Q: A phenylalanine sits amid the helical part of this site on RecO, a DNA repair protein from Ignavibacterium. The target sequence is: MSEIIKTQAVVLGKMNYSDSSLIVTLYTEHNGKISAIVKGARSPKSKLALIFDTLNHIEVIFYKKESRELQIVSSADLISYYPNIKSDLESTKYAFAVLELVRNLTIENESNNRLFKGLLKILDHFENKKEAPSILFARFFMFLITETGYEIMIDKCSICNKELNPDSSVGYNFTTGFICNECLQSHSGFEKIESELFKFLYCLKNKKFLNSLKVKTIDDGNFFLEKYVREHIPDFKGIQSLSMFK

The starting minibinder, 70 residues long, is: MKEEKKKKLAIALKILYDLMFELKDFSHFDDDDDGFGSKKSRSKSKKYGKSRLKRFLQRFFERLEEALRR

Computed backbone of the complex, before any changes:
């Protein structure tokens, strides 16, 4: 017997299926990432295709059964459809990159309420234009890296435990992490990190304001985060939503 | 003028995202099966390189035309 679940969700993606159905991937508040079929969603009289549009924040009722990969949607209501994101090129690009990251870095059926609330928060910030889309993306990317268990340790030197601050001169490698300038001078195998890049990463991690940033610094930060994930998650292949628009 | 082009590009990007999602995550549900998520049907995906590109482009332009008609 199927369990009946009512939950909020974000539509990570959708696919036309057969004559009138959709298959959707949802990130849910309490049931993690799921795949489901929405029967009849594309029928001419149905509003379900509009509700299950990619990016939408919805409330959904579905029948869950552990023996199947594809759950069955019973009904749904639209909460937010994010028109300001969808009508702005930069916001669309980076918000869809957020969806791609959540889809690729989360485990099916594994709930994370902090991640769900963080996803809604960042989508609201995109919709309300709280910051540049590239900065919003970087904030969420740093957050997601932590939530998936790969937290970047940036507050202390990895060798001597000296506290670091955003103006510190630091070295880095993927095996050890960030090190203070004194340790950089006495150890081999580390590269010096550009001061503006470290400041950006530090402020992202510690949720500080990011004022007067050059585009290059933001791009370098996002590239650093992407490379970090590639080094720690072998199956990660990059962020296609960002690379295809170049 | 340039804002209108950017809005059209945003629509096109969304359509591309949706189509790439279909190719990557759900292609194994294209087969006719009697159960949900049948593992046996996943191994029977067709390999039509030029045919897949033609279908992708057809779907892209169809969806783009429909979206811009509004």
């Amino acid at each position: 017997m199927s369990e009946i679940i009512k939950t909020q969700a974000v539509v990570l993606g959708k696919m036309n299926y057969s004559d009138s159905s959709l298959i959707v991937t949802l990130y849910t508040e309490h049931n993690g990432k799921i795949s489901a079929i929405v029967k009849g969603a594309r029928s001419p009289k149905s509003k379900l295709a509009l509700i299950f549009d990619t990016l939408n924040h919805i409330e959904v009722i579905f029948y869950k059964k552990e023996s199947r990969e594809l759950q069955i949607v019973s009904s749904a209501d639209l909460i937010s459809y994010y028109p300001n994101i969808k009508s702005d090129l930069e916001s669309t690009k980076y918000a869809f990159a957020v969806l791609e990251l959540v889809r690729n870095l989360t485990i099916e059926n594994e709930s994370n309420n902090r991640l769900f609330k963080g996803l809604l928060k960042i989508l609201d910030h995109f919709e309300n234009k709280k910051e540049a889309p590239s900065i919003l993306f970087a904030r969420f990317f740093m957050f997601l890296i932590t939530e998936t268990g790969y937290e970047i340790m940036i507050d202390k030197c990895s060798i001597c435990n000296k506290e670091l601050n955003p103006d510190s001169s630091v070295g880095y490698n993927f095996t050890t992490g960030f090190i203070c300038n004194e340790c950089l001078q006495s150890h081999s195998g580390f590269e010096k990190i550009e001061s503006e890049l470290f400041k950006f990463l530090y402020c992202l991690k510690n949720k500080k304001f990011l004022n007067s940033l050059k585009v290059k610094t933001i791009d370098d930060g996002n590239f650093f985060l992407e490379k970090y994930v590639r080094e720690h998650i072998p199956d990660f292949k990059g962020i296609q939503s960002l690379s295809m628009f170049k | 003028m340039k804002e209108e082009k950017k809005k059209k590009l945003a629509i096109a990007l969304k359509i591309l995202y949706d189509l790439m999602f279909e190719l990557k995550d759900f292609s194994h549900f294209d087969d006719d099966d009697d159960g949900f998520g049948s593992k046996k049907s996943r191994s029977k995906s067709k390999k039509y390189g030029k045919s897949r590109l033609k279908r992708f482009l057809q779907r892209f332009f169809e969806r783009l035309e429909e979206a811009l008609r509004r």

How do they meet?

A: The binder's first helix lies across that residue, target Phe96, and reaches the neighboring strands. All structures and outcomes here are computed, not measured. Each step mutates the incumbent, the best design so far.

Q: How does D25Y+F36K+S38K change affinity?

A: It is predicted to change little, so the start stays. Binder position 25 trades a salt bridge with target Arg103 for packing against target Met15 and Ile23, perhaps an even exchange. Both new lysines sit in a loop without lasting target contact.

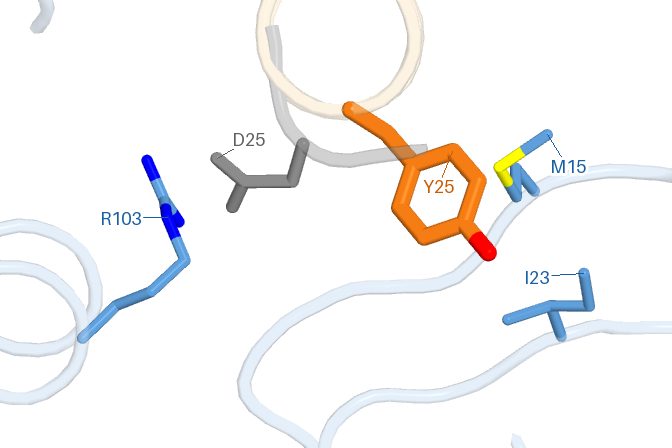
D25Y, with the old side chain gray, the new one orange, and target Met15, Ile23 and Arg103 blue. Throughout, dashed lines are the polar contacts of just the one model drawn; only those that persist from model to model count as bonds in the text.

Q: Before I order L13D+F26W+F36V, does it hurt binding?

A: Yes, predicted binding suffers, and no reliable pose emerges. Binder Leu13 normally rests against target Thr92, Lys93 and Phe245, where burying a charge may be costly. Replacing binder Phe26, beside target Met15, could also matter.

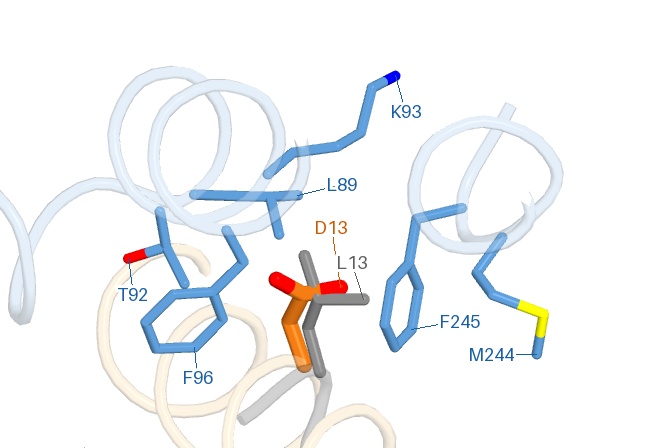
L13D among target Thr92, Lys93, Phe96 and Phe245.

Q: True or false: A10I+D25Y binds less well than the incumbent.

A: False; it is predicted to bind better and becomes the incumbent. Binder Ala10 only grazes target Ser87, Asp88 and Leu89, whereas isoleucine packs against them. Binder Tyr25 again covers target Met15 and Ile23. Added nonpolar contact plausibly helps, though neither mutation is isolated.

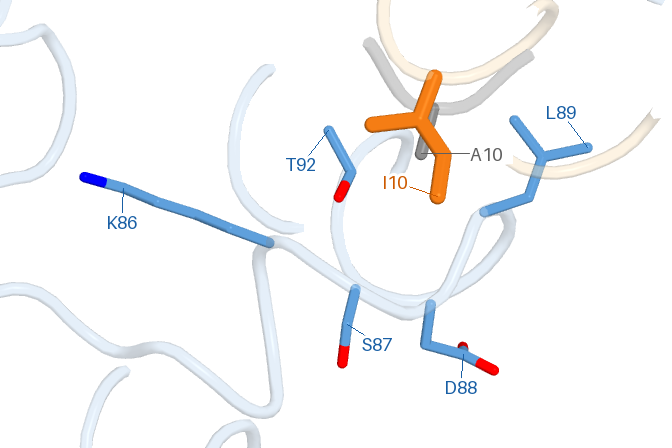
A10I beside target Ser87, Asp88 and Leu89.

Q: Would A12V+L13M+D18E be a stronger or weaker candidate?

A: Neither; the predictions are similar, so the incumbent stays. Binder Met13 adds contact with target Leu89, while binder Val12 holds nothing steadily. Binder Glu18 keeps the hydrogen bond to target Thr54 but approaches the target's like-charged Asp53.

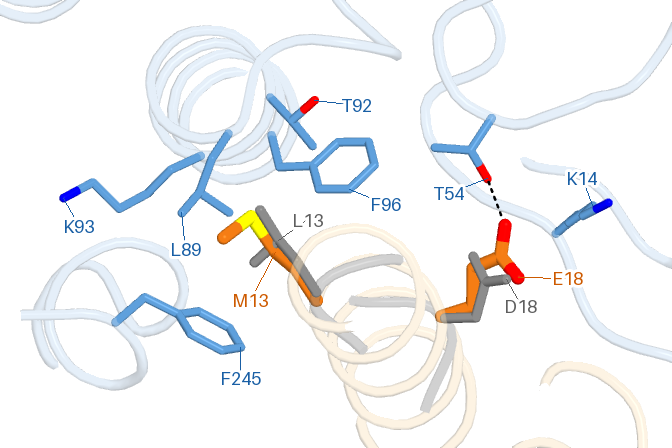
L13M+D18E with target Lys14, Thr54, Leu89 and Phe96.

Q: What does L9F+L13F+Y25A do to affinity?

A: The prediction barely moves. Binder Phe9 shifts from target Leu89 to Phe245, and binder Phe13 additionally reaches target Ser241 and Met244. Binder Ala25 surrenders most of the strand packing, so gains and losses may cancel.

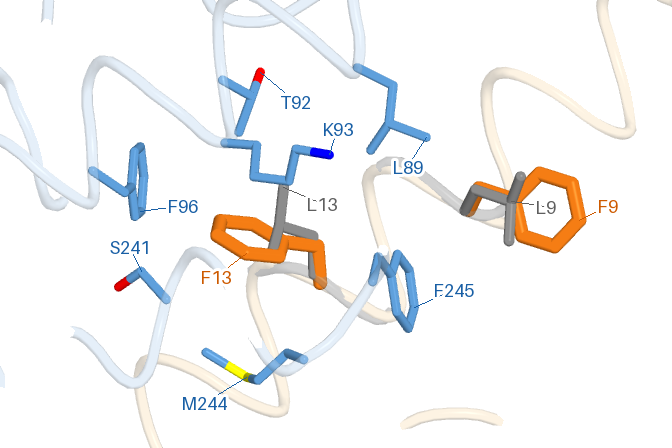
L9F+L13F with target Leu89, Ser241, Met244 and Phe245.

Q: Does K14E+D18I hurt binding?

A: Yes, severely in the prediction, with no trustworthy pose. The mutations remove binder Lys14's salt bridge to target Asp53 and binder Asp18's hydrogen bond to target Thr54. Glutamate probably also repels that Asp53, but the effects cannot be separated.

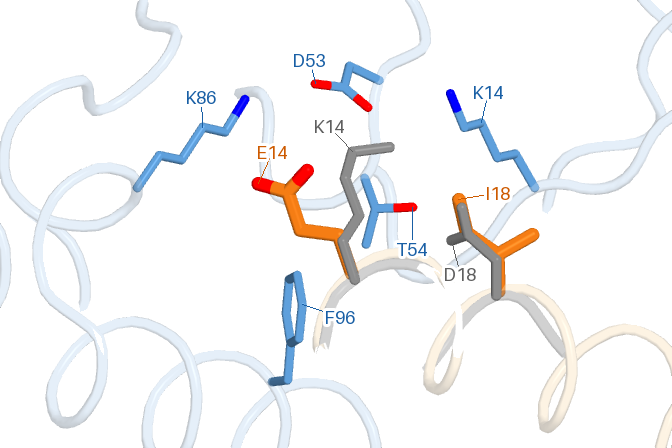
K14E+D18I near target Lys14, Asp53 and Thr54.

Q: True or false: L9F+L16V+Y25D weakens binding.

A: True, as modelled. Binder Asp25 loses tyrosine's packing on target Met15 and Ile23 without regaining its original salt bridge. Binder Phe9 and Val16 still touch the target. Since alanine at 25 is tolerated in another combination, lost packing alone doesn't explain this.

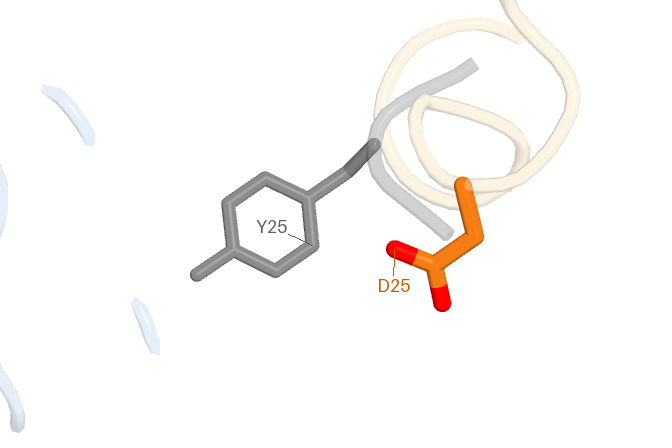
Y25D, with the old binder laid onto the new pose and no target residue near enough to draw.

Q: Is I10E+F26N a stronger or weaker candidate?

A: Weaker, the prediction suggests. Binder Glu10 hydrogen-bonds to the backbone of target Asp88 and Leu89, which may not repay stripping water from its charge. Binder Asn26 also largely loses phenylalanine's hold on target Met15.

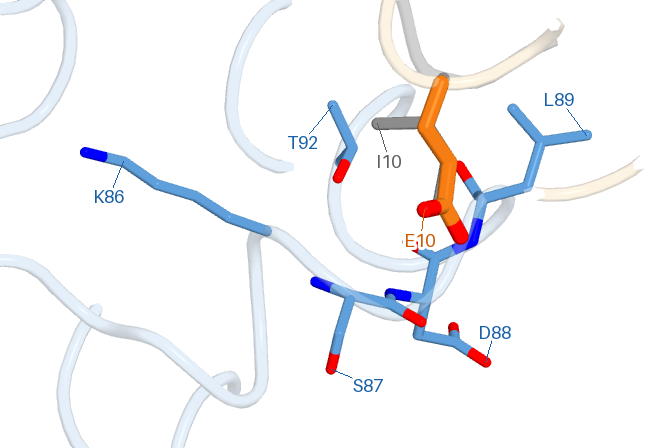
I10E beside target Ser87, Asp88 and Leu89.

Q: How does I10D+Y17W change affinity?

A: It is expected to fall sharply, and no pose is dependable. Binder Tyr17 normally hydrogen-bonds to target Leu12's backbone and lies against target Thr54 and Phe96. Tryptophan may not fit there, while aspartate puts a charge in place of binder Ile10's packing. Either could be responsible.

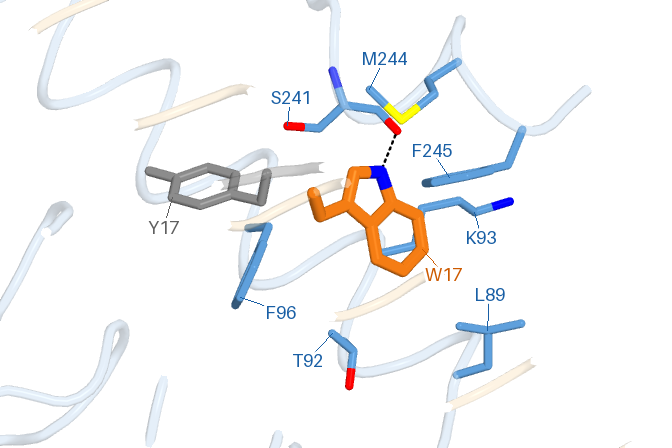
Y17W with target Leu89, Phe96, Met244 and Phe245.

Q: Before M20Q+R52L goes on the order sheet, does it hurt binding?

A: No, it is computed to be essentially neutral. Binder Gln20 keeps contact with target Gln240 but leaves Met244, while binder Tyr17 gains a hydrogen bond to target Arg103. Position 52, on the binder's third helix, stays off the interface.

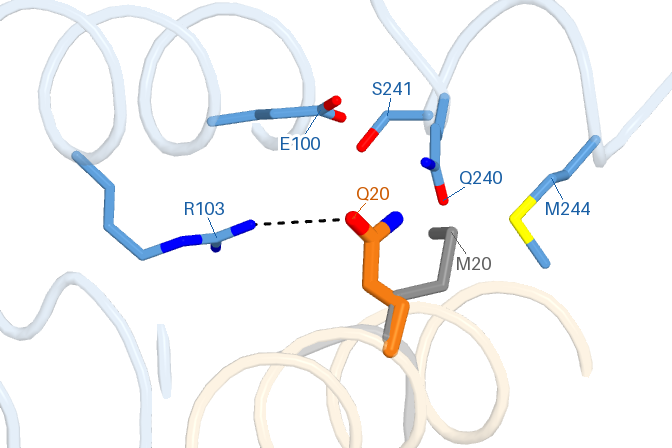
M20Q near target Arg103, Gln240 and Met244.

Q: True or false: L16M+D18E+K24E binds less well than the incumbent.

A: False; predicted binding improves, and these mutations join A10I+D25Y in the incumbent. Binder Glu24 replaces lysine's packing on target Arg103 with a salt bridge, despite nearby target Glu100. Binder Met16 moves from target Phe245 to Met244, and binder Glu18 adds contact with target Lys14. Binder Tyr17 also hydrogen-bonds to target Arg103. No single mutation can take the credit.

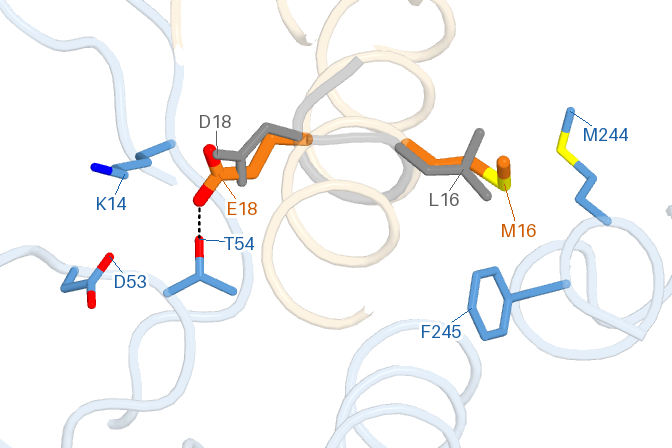
L16M+D18E with target Lys14, Thr54, Met244 and Phe245.

Q: Would I10F+M16S+Y25R be stronger or weaker?

A: Weaker, by prediction. Binder Ser16 touches target Phe245 instead of Met244, and binder Phe10 exchanges target Asp88 for Lys86 and Thr92. Binder Arg25 adds a hydrogen bond to target Ser35, but binder Lys14, Tyr17 and Glu18 each lose some packing, suggesting a less snugly seated helix.

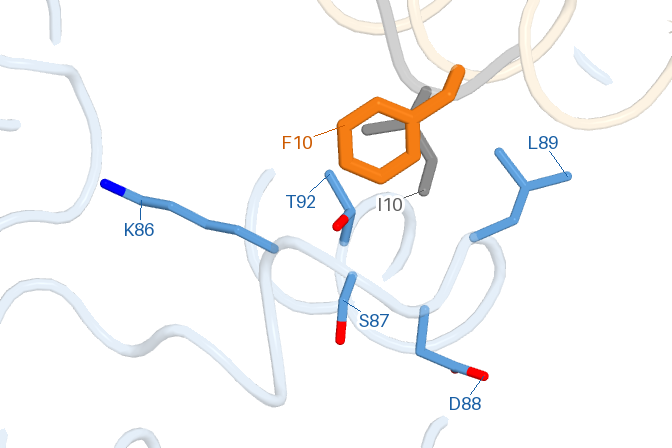
I10F beside target Lys86, Leu89 and Thr92.

Q: How does E24K+Y25F affect affinity?

A: It is predicted to stay about level. Binder Phe25 keeps the strand contacts and adds target Leu70. Binder Lys24 lies against target Arg103 and Asn104 without the salt bridge, so that bridge is either dispensable or compensated here.

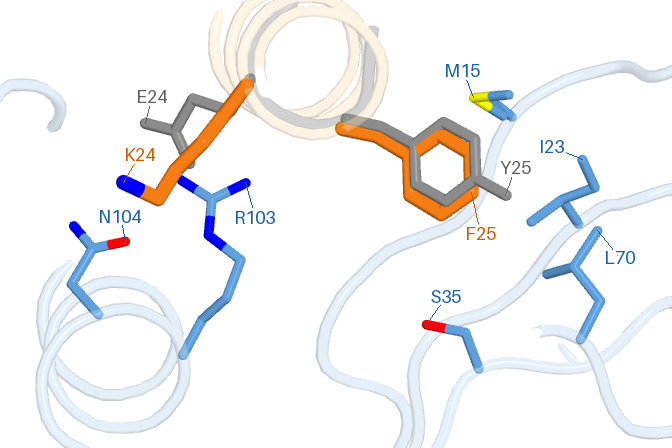
E24K+Y25F with target Met15, Ile23, Leu70 and Arg103.

Q: Would ordering L13M+S43R+L57M cost me binding?

A: No, it models as roughly neutral. Binder Met13 keeps leucine's partners and adds target Leu89, suggesting either nonpolar chain suffices. The other mutations, on the binder's second and third helices, make no sustained contact.

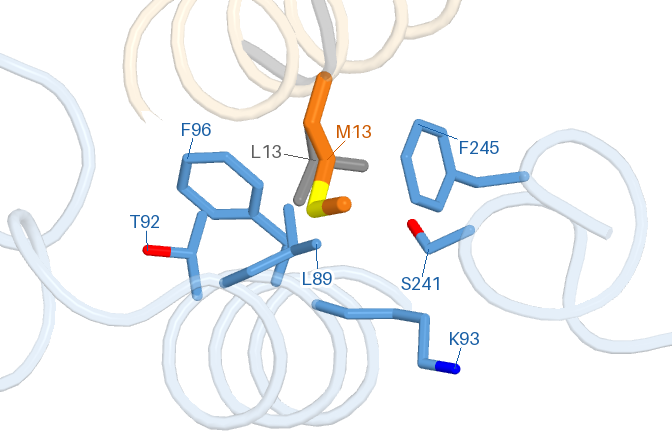
L13M among target Leu89, Thr92, Phe96 and Phe245.

Q: True or false: Y17F+F21Y loosens binding.

A: False; it is expected to bind about as well. Binder Phe17 loses the hydrogen bonds to target Leu12 and Arg103 but still meets target Phe96. Binder Tyr21 keeps its ring contacts and gains hydrogen bonds to target Thr25, possibly compensating. Binder Glu18 swaps its bond to target Thr54 for a salt bridge with target Lys14.

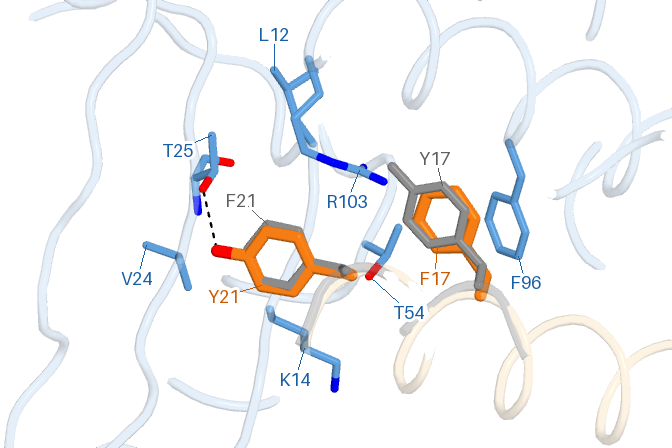
Y17F+F21Y with target Leu12, Thr25, Phe96 and Arg103.

Q: Does M20Q+D31K+G35S make a stronger or weaker candidate?

A: Neither, according to the prediction. Binder Gln20 again retains target Gln240 and loses Met244, so that contact seems expendable. Binder positions 31 and 35 engage nothing consistently.

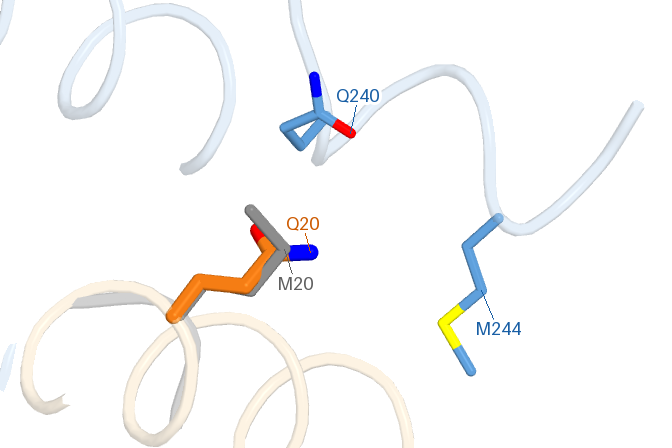
M20Q beside target Gln240 and Met244.

Q: How does F21Q+E22M+H28N change affinity?

A: Predicted affinity drops greatly. Binder Gln21 hydrogen-bonds to target Lys14's backbone but loses the ring's packing on target Lys14, Met15 and Thr25. Binder Glu18 and Phe26 lose contacts too. Binder Met22 still touches target Met15 and position 28 remains unengaged, so losing the ring is the likeliest cause, though it is not isolated.

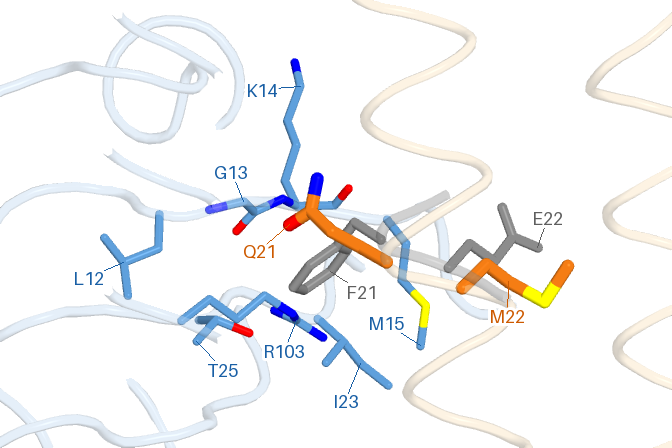
F21Q+E22M with target Gly13, Lys14, Met15 and Thr25.

Q: Before I order L13M+H28R+S43R, does it hurt binding?

A: No, the computed effect is essentially neutral, and the incumbent stays. Binder Arg28 gains a salt bridge to target Glu108 without evident benefit, perhaps because it is peripheral. Binder Met13 exchanges target Phe96 for Leu89, and binder Arg43 finds no regular partner.

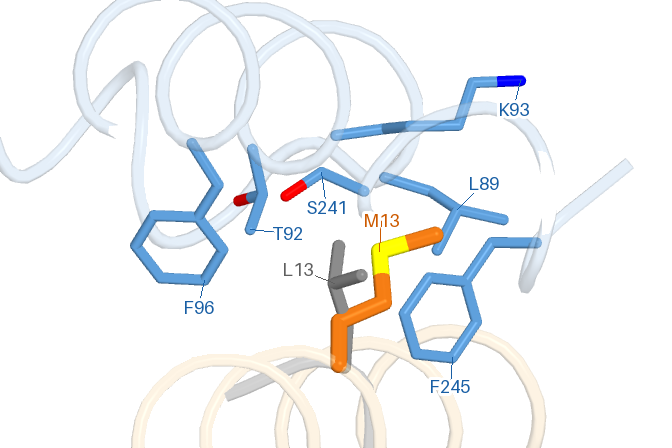
L13M with target Leu89, Lys93, Phe96 and Phe245.

Q: Which design comes out best?

A: The one carrying A10I+L16M+D18E+K24E+D25Y, predicted to bind better than the start, with moderate confidence in its interface: MKEEKKKKLIIALKIMYELMFELEYFSHFDDDDDGFGSKKSRSKSKKYGKSRLKRFLQRFFERLEEALRR

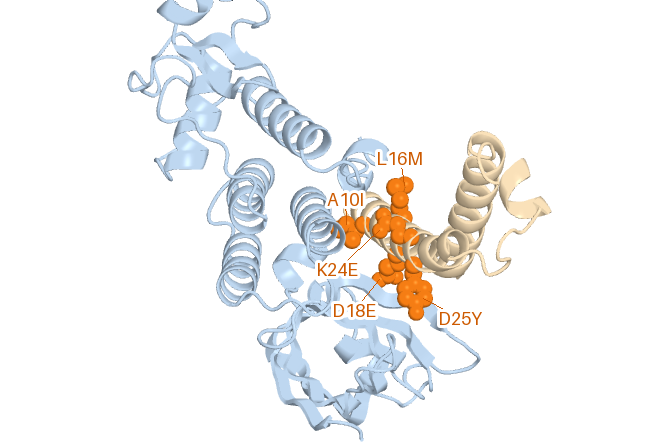
The final complex, with the target pale blue, the binder pale orange and the mutated side chains as orange spheres.

Q: What does this target want from a binder?

A: The predictions favor one helix carrying the interface, though combined mutations make each position's role an inference. Toward the target's helices, they favor binder Ile10 and a sizable nonpolar residue at 13, whether leucine, methionine or phenylalanine. Centrally, they favor phenylalanine or tyrosine at binder 17 and 21, binder Lys14 opposite target Asp53, and aspartate or glutamate at 18 near target Thr54. Binder Tyr25 and Phe26 cover target Met15, although 25 tolerates alternatives. Binder Met16, Glu18 and Glu24 are favored as a set.

They disfavor combinations that put acids at binder 10, 13 or 14, tryptophan at 17, smaller residues at 16, or polar amides at 21 or 26. Mutations beyond the first helix show no predicted benefit.